A helical minibinder against a YkgJ family cysteine cluster protein

The starting design is a 70-residue minibinder that lays its first and fourth helices against a largely helical surface of the target, a YkgJ family cysteine cluster protein from Myxococcia.

Target sequence: MNKTGMAEAQRTQHYTTLLGKIDDLSSRQHETFGEEIRCQKGCDSCCRPPDSLFLIEVEALQKGLRGLHEDARVLVKQQLEAYKTNAREMCPMLHEGGCMVYEARPSICRTHGYAIFWREEEKLSWCPLNFTDVTPEKDDAFDIERLNQMLSLVTQLSWPGEEARRDLVEVIEEALGEAEGTEI

Starting binder sequence: MEETEDAKDFKEQVRRFKKLAKKLFDDDDDALEEFQRDTGWEKIEEEGGENPEFLYIIAKALIEYAFAVN

Computed backbone of the complex, before any changes:
């Protein structure tokens, strides 16, 4: 732990604020576009996990993973092994159409189905189930670069000198390979 | 040599703050300067990165600005 890093309470507050901004954006898209947006809890059409996560996202996800009941932990471990060997394409934390760590989802899982503007590519993206009759414009979309910049900022302030992102597989293995305060 | 690793990390964080803030203010130097004064940004630079409370305040203000309607 870096002694010059931002305290846990402070970084958690920033992350909660960022998640709130994501919710505000998705809510505005729902208000503007109504039935053009099919996203809701229980939809898994775009549930493929990111390759890596910002450390602030890792912290929240690992807390959710460590809170899983034993049967869910075993299932995630099994699905992760299948994912690692390409026998499973979908997220290791997905079960029967639902995310087992829904409240701990990283940012991309909360935004991927909605209209997103990719500034470097100057392109829009959205889930194919959405916007079938109406096409969103740049001003309707979430600026993913800005969100990533803020996540990176909170991460770098919280863990100065550390790599900003970690591999998803390693993150899951670390969280589920440790008993609460003991090792095998 | 020049600086400790902690001081270098803080300077890079401040540089990233400045770059992001400049982009968010659409290169309006007067607005950026006002933001810097109101948030105490100069104290962060003078202290060399040893005060995480100032970084917290600046980060909070920048996050709120990044998603404001402006």
């Amino acid at each position: 732990m870096n002694k010059t890093g931002m305290a846990e309470a402070q970084r958690t507050q920033h992350y909660t604020t960022l998640l709130g901004k994501i919710d505000d954006l998705s809510s505005r898209q729902h208000e503007t576009f109504g039935e053009e947006i099919r996203c809701q809890k229980g939809c898994d059409s775009c549930c493929r996990p990111p390759d890596s996560l910002f450390l602030i996202e890792v912290e929240a996800l690992q807390k959710g993973l460590r809170g899983l009941h034993e049967d869910a932990r075993v299932l995630v471990k099994q699905q992760l092994e299948a994912y690692k060997t390409n026998a499973r394409e979908m997220c290791p934390m997905l079960h029967e159409g639902g995310c087992m760590v829904y409240e701990a989802r990283p940012s991309i899982c909360r935004t991927h189905g909605y209209a997103i503007f990719w500034r470097e590519e100057e392109k829009l993206s959205w889930c194919p189930l959405n916007f079938t009759d109406v096409t969103p414009e740049k001003d309707d979309a979430f600026d993913i670069e800005r969100l990533n910049q803020m996540l990176s900022l909170v991460t770098q302030l919280s863990w100065p000198g550390e790599e900003a992102r970690r591999d998803l597989v390693e993150v899951i293995e670390e969280a589920l390979g440790e008993a609460e305060g003991t090792e095998i | 040599m020049e600086e400790t690793e902690d001081a270098k990390d803080f300077k890079e964080q401040v540089r990233r703050f400045k770059k992001l803030a400049k982009k968010l203010f659409d290169d309006d130097d007067d607005a950026l300067e006002e933001f810097q004064r109101d948030t105490g940004w100069e104290k962060i630079e003078e202290e060399g990165g040893e005060n995480p409370e100032f970084l917290y305040i600046i980060a909070k203000a920048l996050i709120e600005y990044a998603f404001a309607v402006n």

On binder helix 1, Q13, R16, F17, L20 and L24 follow the target helix that runs from R146 to L157. On helix 4, Y56, A59, I63, A66 and F67 cover target Q10, H14, L18 and K21 and reach across to target R146 and M150, while E64 forms a salt bridge with target K21.

All structures and effects on binding here are computed, judged from a predicted model of the interface rather than measured. Each variant is compared with the parent sequence, meaning the best design so far. Residues belong to the binder unless marked as the target's.

1. The first variant combines R16→I and K60→L. R16 lies against target Q156, and K60 only grazes target H14. Predicted affinity increases greatly, and both mutations enter the parent sequence. I16 meets target Q156 and P160, L60 rests on target H14 and T17, and Q13 gains a hydrogen bond to the backbone of target L157, although F17 and A59 lose some packing. Replacing flexible, charged side chains with compact hydrocarbons probably makes these surfaces easier to bury, but neither mutation can be credited alone.

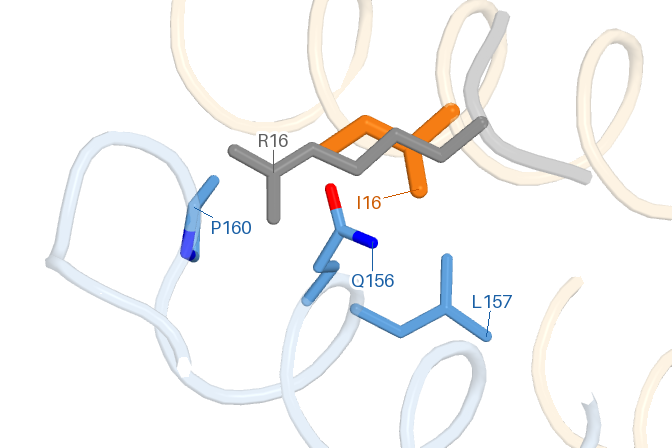
R16→I near target Q156, L157 and P160, with the old binder overlaid on the new pose, the old side chain in gray, the new one in orange and target residues in blue. Each close-up shows one of several predicted models, with close polar atoms joined by dashes; the text follows the consensus of the predictions, so the two can differ.

2. E53→L and L55→I both fall in helix 4, where E53 contacts target M6 and L55 brushes target L157. Computed binding goes down sharply, and the parent sequence stands. Neither new side chain can be placed with confidence, so contacts offer no explanation.

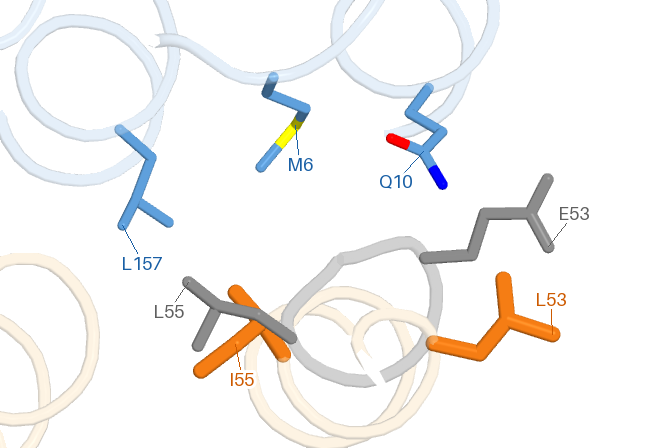
L55→I and E53→L, shown with target M6, Q10 and L157.

3. L55→K is paired with A59→I. L55 is at the edge of contact with target L157, as A59 is with target H14, L153 and L157. The predicted effect is negative, and the pair is dropped. I59 packs against target H14 and L157, while K55 scarcely reaches target Q10. Q13 loses its hydrogen bond to target L157, and Y56 loses interactions with target Q10 and H14. The added bulk or the new charge may shift the helices enough to disturb these neighbors.

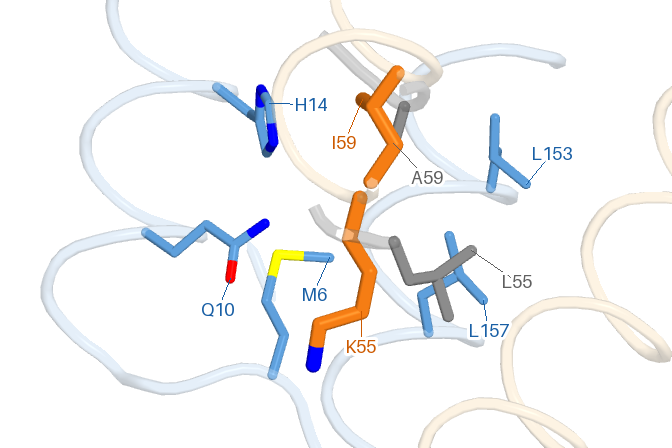
A59→I and L55→K among target M6, Q10, H14, L153 and L157.

4. The next mutations are D9→E and A59→V. D9 skims target K3, and A59 has only light contact with target H14, L153 and L157. Together they are predicted to strengthen binding, and both are carried forward. E9 stays peripheral, near target K3 and T4, whereas V59 settles against target H14 and L153. F17, L20 and L24 gain contact with target L153, Q156 and Q149, respectively. Valine plausibly fills space that alanine leaves empty, though its contribution is not separated from that of E9.

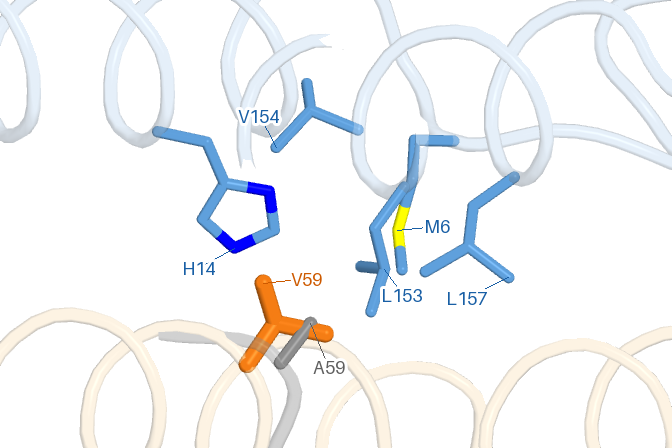
A59→V beside target H14, L153, V154 and L157.

5. F17→L and Y56→S each remove an aromatic ring. F17 sits on target L153 and L157; Y56 lies along target Q10, Q13 and H14, with a backbone hydrogen bond to the last. Predicted affinity decreases, so the parent sequence is retained. L17 reaches only target L153. S56 adds a hydrogen bond to target H14 but leaves target Q13, and D26, in a loop, loses its salt bridges with target R119 and R146. The smaller side chains probably cover too little surface at one or both sites.

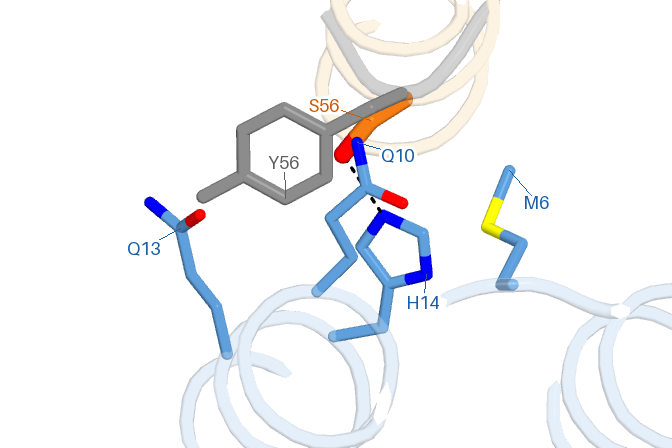
Y56→S with target M6, Q10, Q13 and H14.

6. Q13→L replaces the binder glutamine that hydrogen-bonds to the backbone of target L157. Computed binding goes up, and this variant becomes the parent sequence. L13 nestles among target G5, L157 and P160. Because the mutation comes alone, the gain can be assigned to it. A close nonpolar fit appears to be worth more here than the hydrogen bond, whose polar groups must give up water in order to pair.

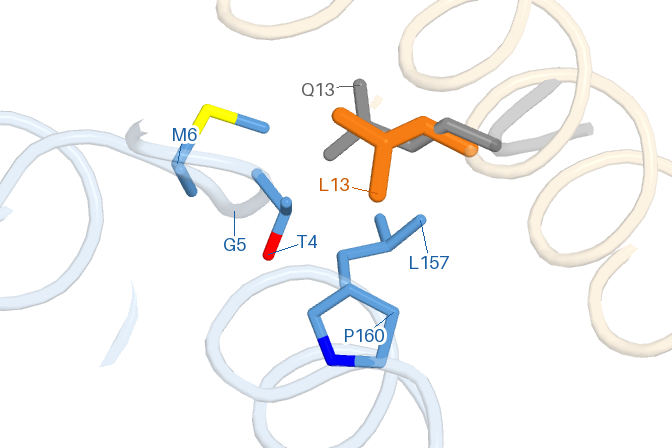
Q13→L amid target T4, G5, M6, L157 and P160.

7. E64→D shortens the acidic side chain paired with target K21. Predicted affinity is essentially unchanged, and E64 stays. D64 preserves the salt bridge, and L60 picks up contact with target T17. The flexible lysine can presumably reach a carboxylate at either distance.

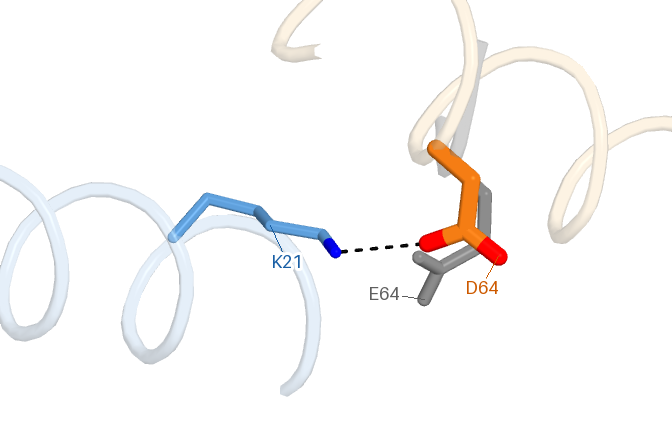
E64→D opposite target K21.

8. This variant carries L24→I and Y56→H. L24 touches target R146, Q149 and M150, with a backbone hydrogen bond to the arginine, and Y56 spans target Q10, Q13 and H14. Computed binding holds about level, and neither mutation is adopted. I24 reproduces the contacts of leucine. H56 keeps those of tyrosine and adds hydrogen bonds to target Q13 and H14. Both look like conservative replacements, and the extra polar contacts bring no evident net gain.

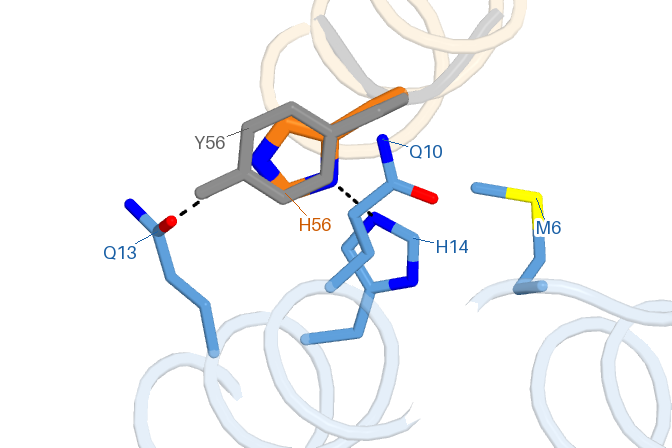
Y56→H alongside target M6, Q10, Q13 and H14.

9. E5→N removes a charge early in helix 1, where E5 has no lasting contact with the target. The predicted effect is neutral, leaving the parent sequence as it is. N5 is equally unengaged, which suggests that the position lies outside the interface.

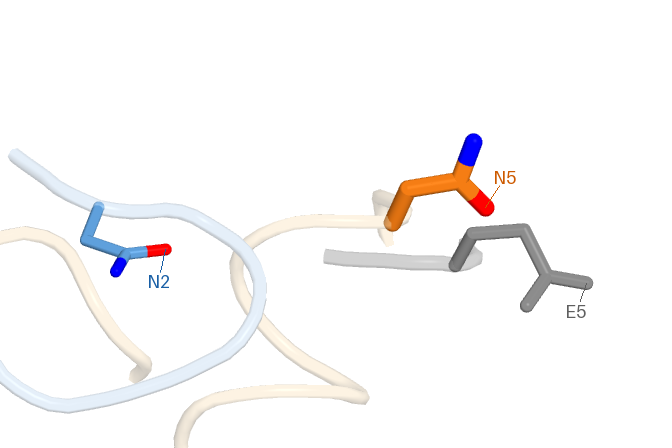
E5→N, shown with target N2.

10. F67→D exchanges a ring for a short acid. F67 lies against target L18, K21, L25 and L147. The mutation is predicted to weaken binding severely and is discarded. D67 finds no stable partner, and L55, V59 and I63 lose contact with target M6, L153 and K21, respectively. A leucine-rich patch offers little to repay stripping water from a carboxylate, and even the nearby lysine yields no salt bridge. The losses along helix 4 suggest that phenylalanine anchors it.

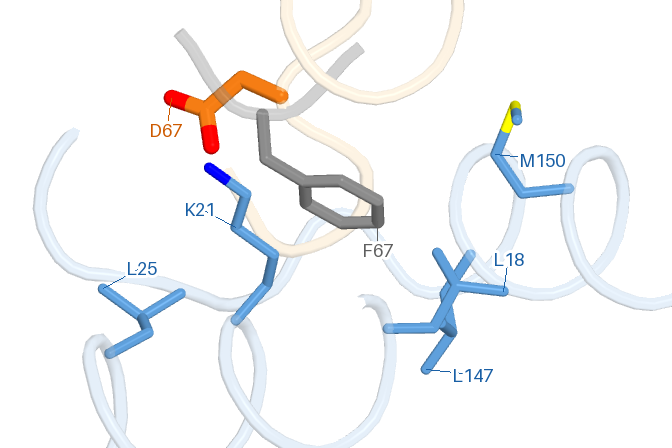
F67→D among target L18, K21, L25, L147 and M150.

11. E12→K reverses the charge of a helix 1 residue that makes no persistent target contact. Predicted affinity stays about the same, and E12 is retained. K12 does not engage the target either, so both side chains probably face solvent.

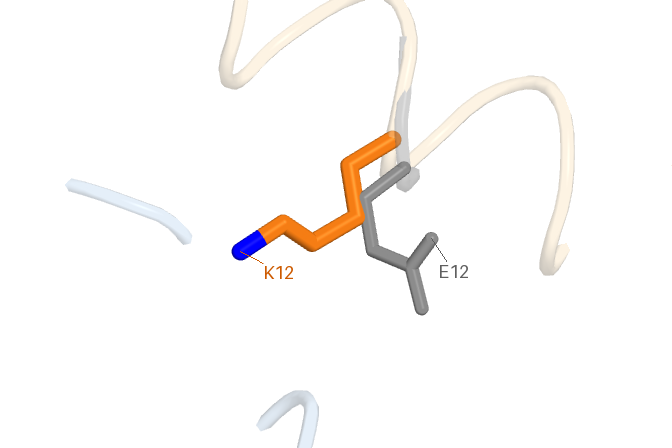
E12→K, with no target residue near enough to be drawn.

12. D26→K is combined with Y56→H. D26 forms salt bridges with target R119 and R146, while Y56 covers target Q10, Q13 and H14. Computed binding shows little change, and the parent sequence remains. K26 has no steady partner, and L24 loses its backbone hydrogen bond to target R146; H56 again hydrogen-bonds to target Q13 and H14. The loop's salt bridges may contribute little, as is common for exposed ion pairs, although compensation by histidine cannot be excluded.

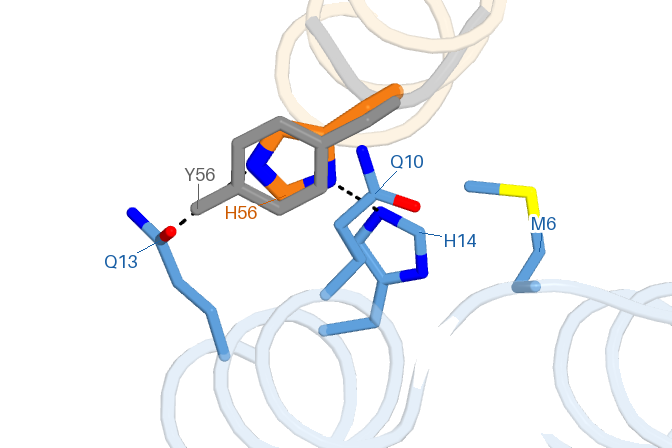
Y56→H facing target M6, Q10, Q13 and H14.

13. L55→I now accompanies Y56→H. In the parent sequence L55 rests on target M6, and Y56 on target Q10, Q13 and H14. The predicted effect is negligible, and neither is kept. I55 maintains the contact with target M6, H56 makes the same hydrogen bonds as before, and V59 slips from target L153. Tolerance of I55 here points toward E53→L as the difficulty in variant 2, though the surrounding sequence differs.

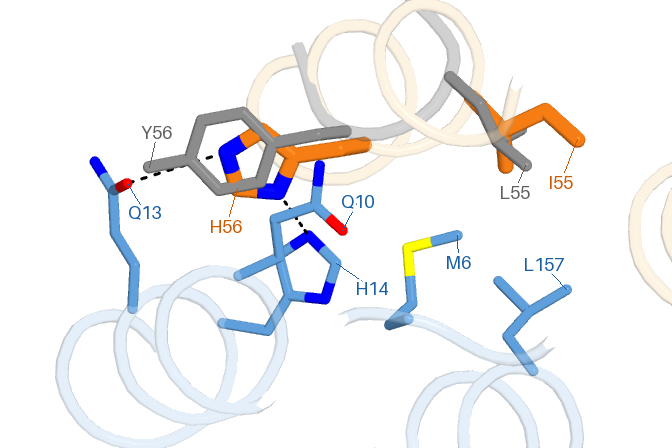
Y56→H and L55→I with target M6, Q10, Q13, H14 and L157.

14. L13→F enlarges one side chain and Y56→N shrinks another. L13 contacts target G5, L157 and P160, and Y56 lies over target Q10, Q13 and H14. Computed binding goes down, and the variant is set aside. F13 touches target T4, G5 and L157 but no longer P160, and I16 comes away from target L157 and P160. N56 hydrogen-bonds to target Q13 and H14 yet packs only against target Q10. Crowding at position 13, loss of the ring at 56, or both could account for the result.

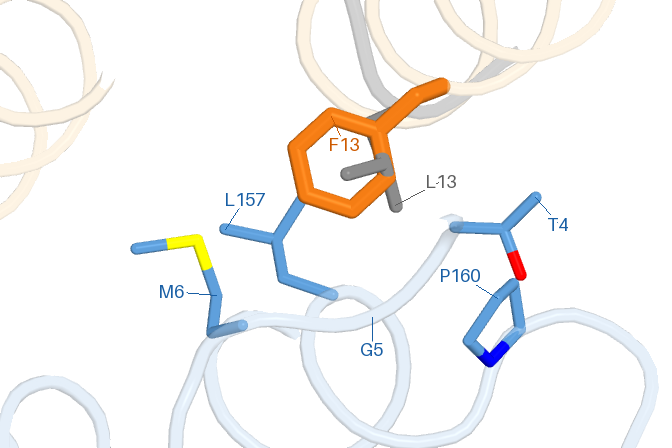
L13→F near target T4, G5, M6, L157 and P160.

15. L13→F recurs, this time with V59→Y. L13 sits among target G5, L157 and P160, and V59 against target H14 and L153. Predicted affinity decreases steeply, so the parent sequence is unchanged. F13 retains only target L157. Y59 extends to target H14, M150, L153 and V154 and hydrogen-bonds to the methionine's backbone, while L55 leaves target M6 and Y56 moves from target Q10 toward T17. Tyrosine may wedge helix 4 out of position despite its own extensive contacts, though F13 may share the responsibility.

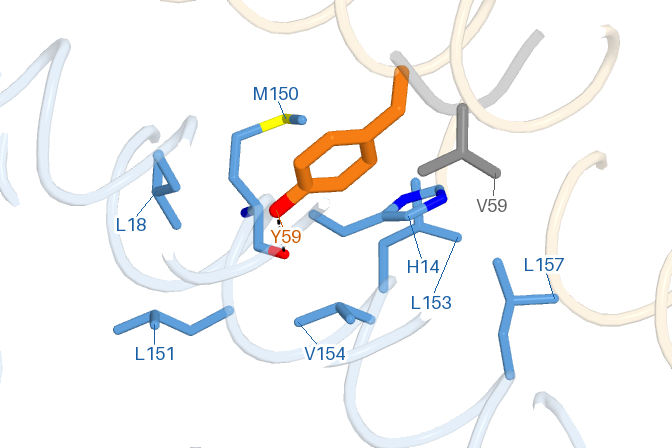
V59→Y surrounded by target H14, L18, M150, L153, V154 and L157.

16. L13→Q restores the original glutamine, together with E53→R. L13 packs against target G5, L157 and P160, whereas E53 only just reaches target Q10. The pair is predicted to weaken binding and is not retained. Binder Q13 merely grazes target L157, R53 has no consistent contact, and the polar links from L24 and D26 to the target arginines disappear. Loss of the leucine's packing would agree with variant 6, but an effect of R53 remains possible.

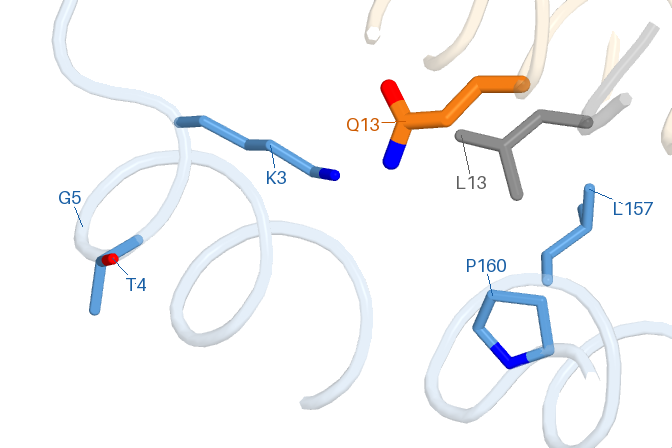
L13→Q beside target K3, T4, G5, L157 and P160.

The best design overall is variant 6, which carries D9→E, Q13→L, R16→I, A59→V and K60→L. Its computed binding is far above that of the starting design, and its interface is predicted with confidence.

Final binder sequence: MEETEDAKEFKELVRIFKKLAKKLFDDDDDALEEFQRDTGWEKIEEEGGENPEFLYIIVLALIEYAFAVN

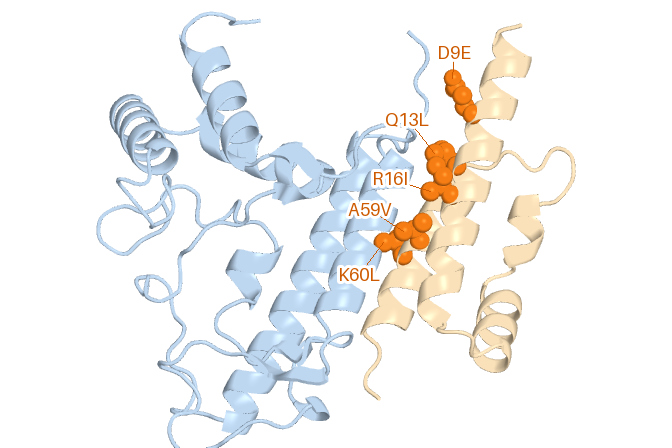
The whole final complex, with the target in pale blue, the binder in pale orange and the side chains that differ from the start as orange spheres.

Against this target, the predictions favor two helices presenting nonpolar side chains of well-matched size. On helix 1, these are leucine at 13 and isoleucine at 16 around target L157 and P160, with F17, L20 and L24 continuing along the target helix. On helix 4, they are phenylalanine at 67 on the target's leucine-rich patch, with valine at 59, leucine at 60 and isoleucine at 63 around target H14. Position 56 appears to prefer a ring, either tyrosine or histidine. The evidence is most direct for L13 and F67, whose positions are mutated singly.

Either acid serves at 64, and charge seems to matter little at 5, 12 and perhaps 26. The predictions argue most clearly against an acid at 67, and also against glutamine at 13. Less certainly, because the mutations come in pairs, they disfavor aromatic bulk at 13 or 59, small polar residues at 56 and leucine at 53. Additional hydrogen bonds are not predicted to make up for disturbed packing.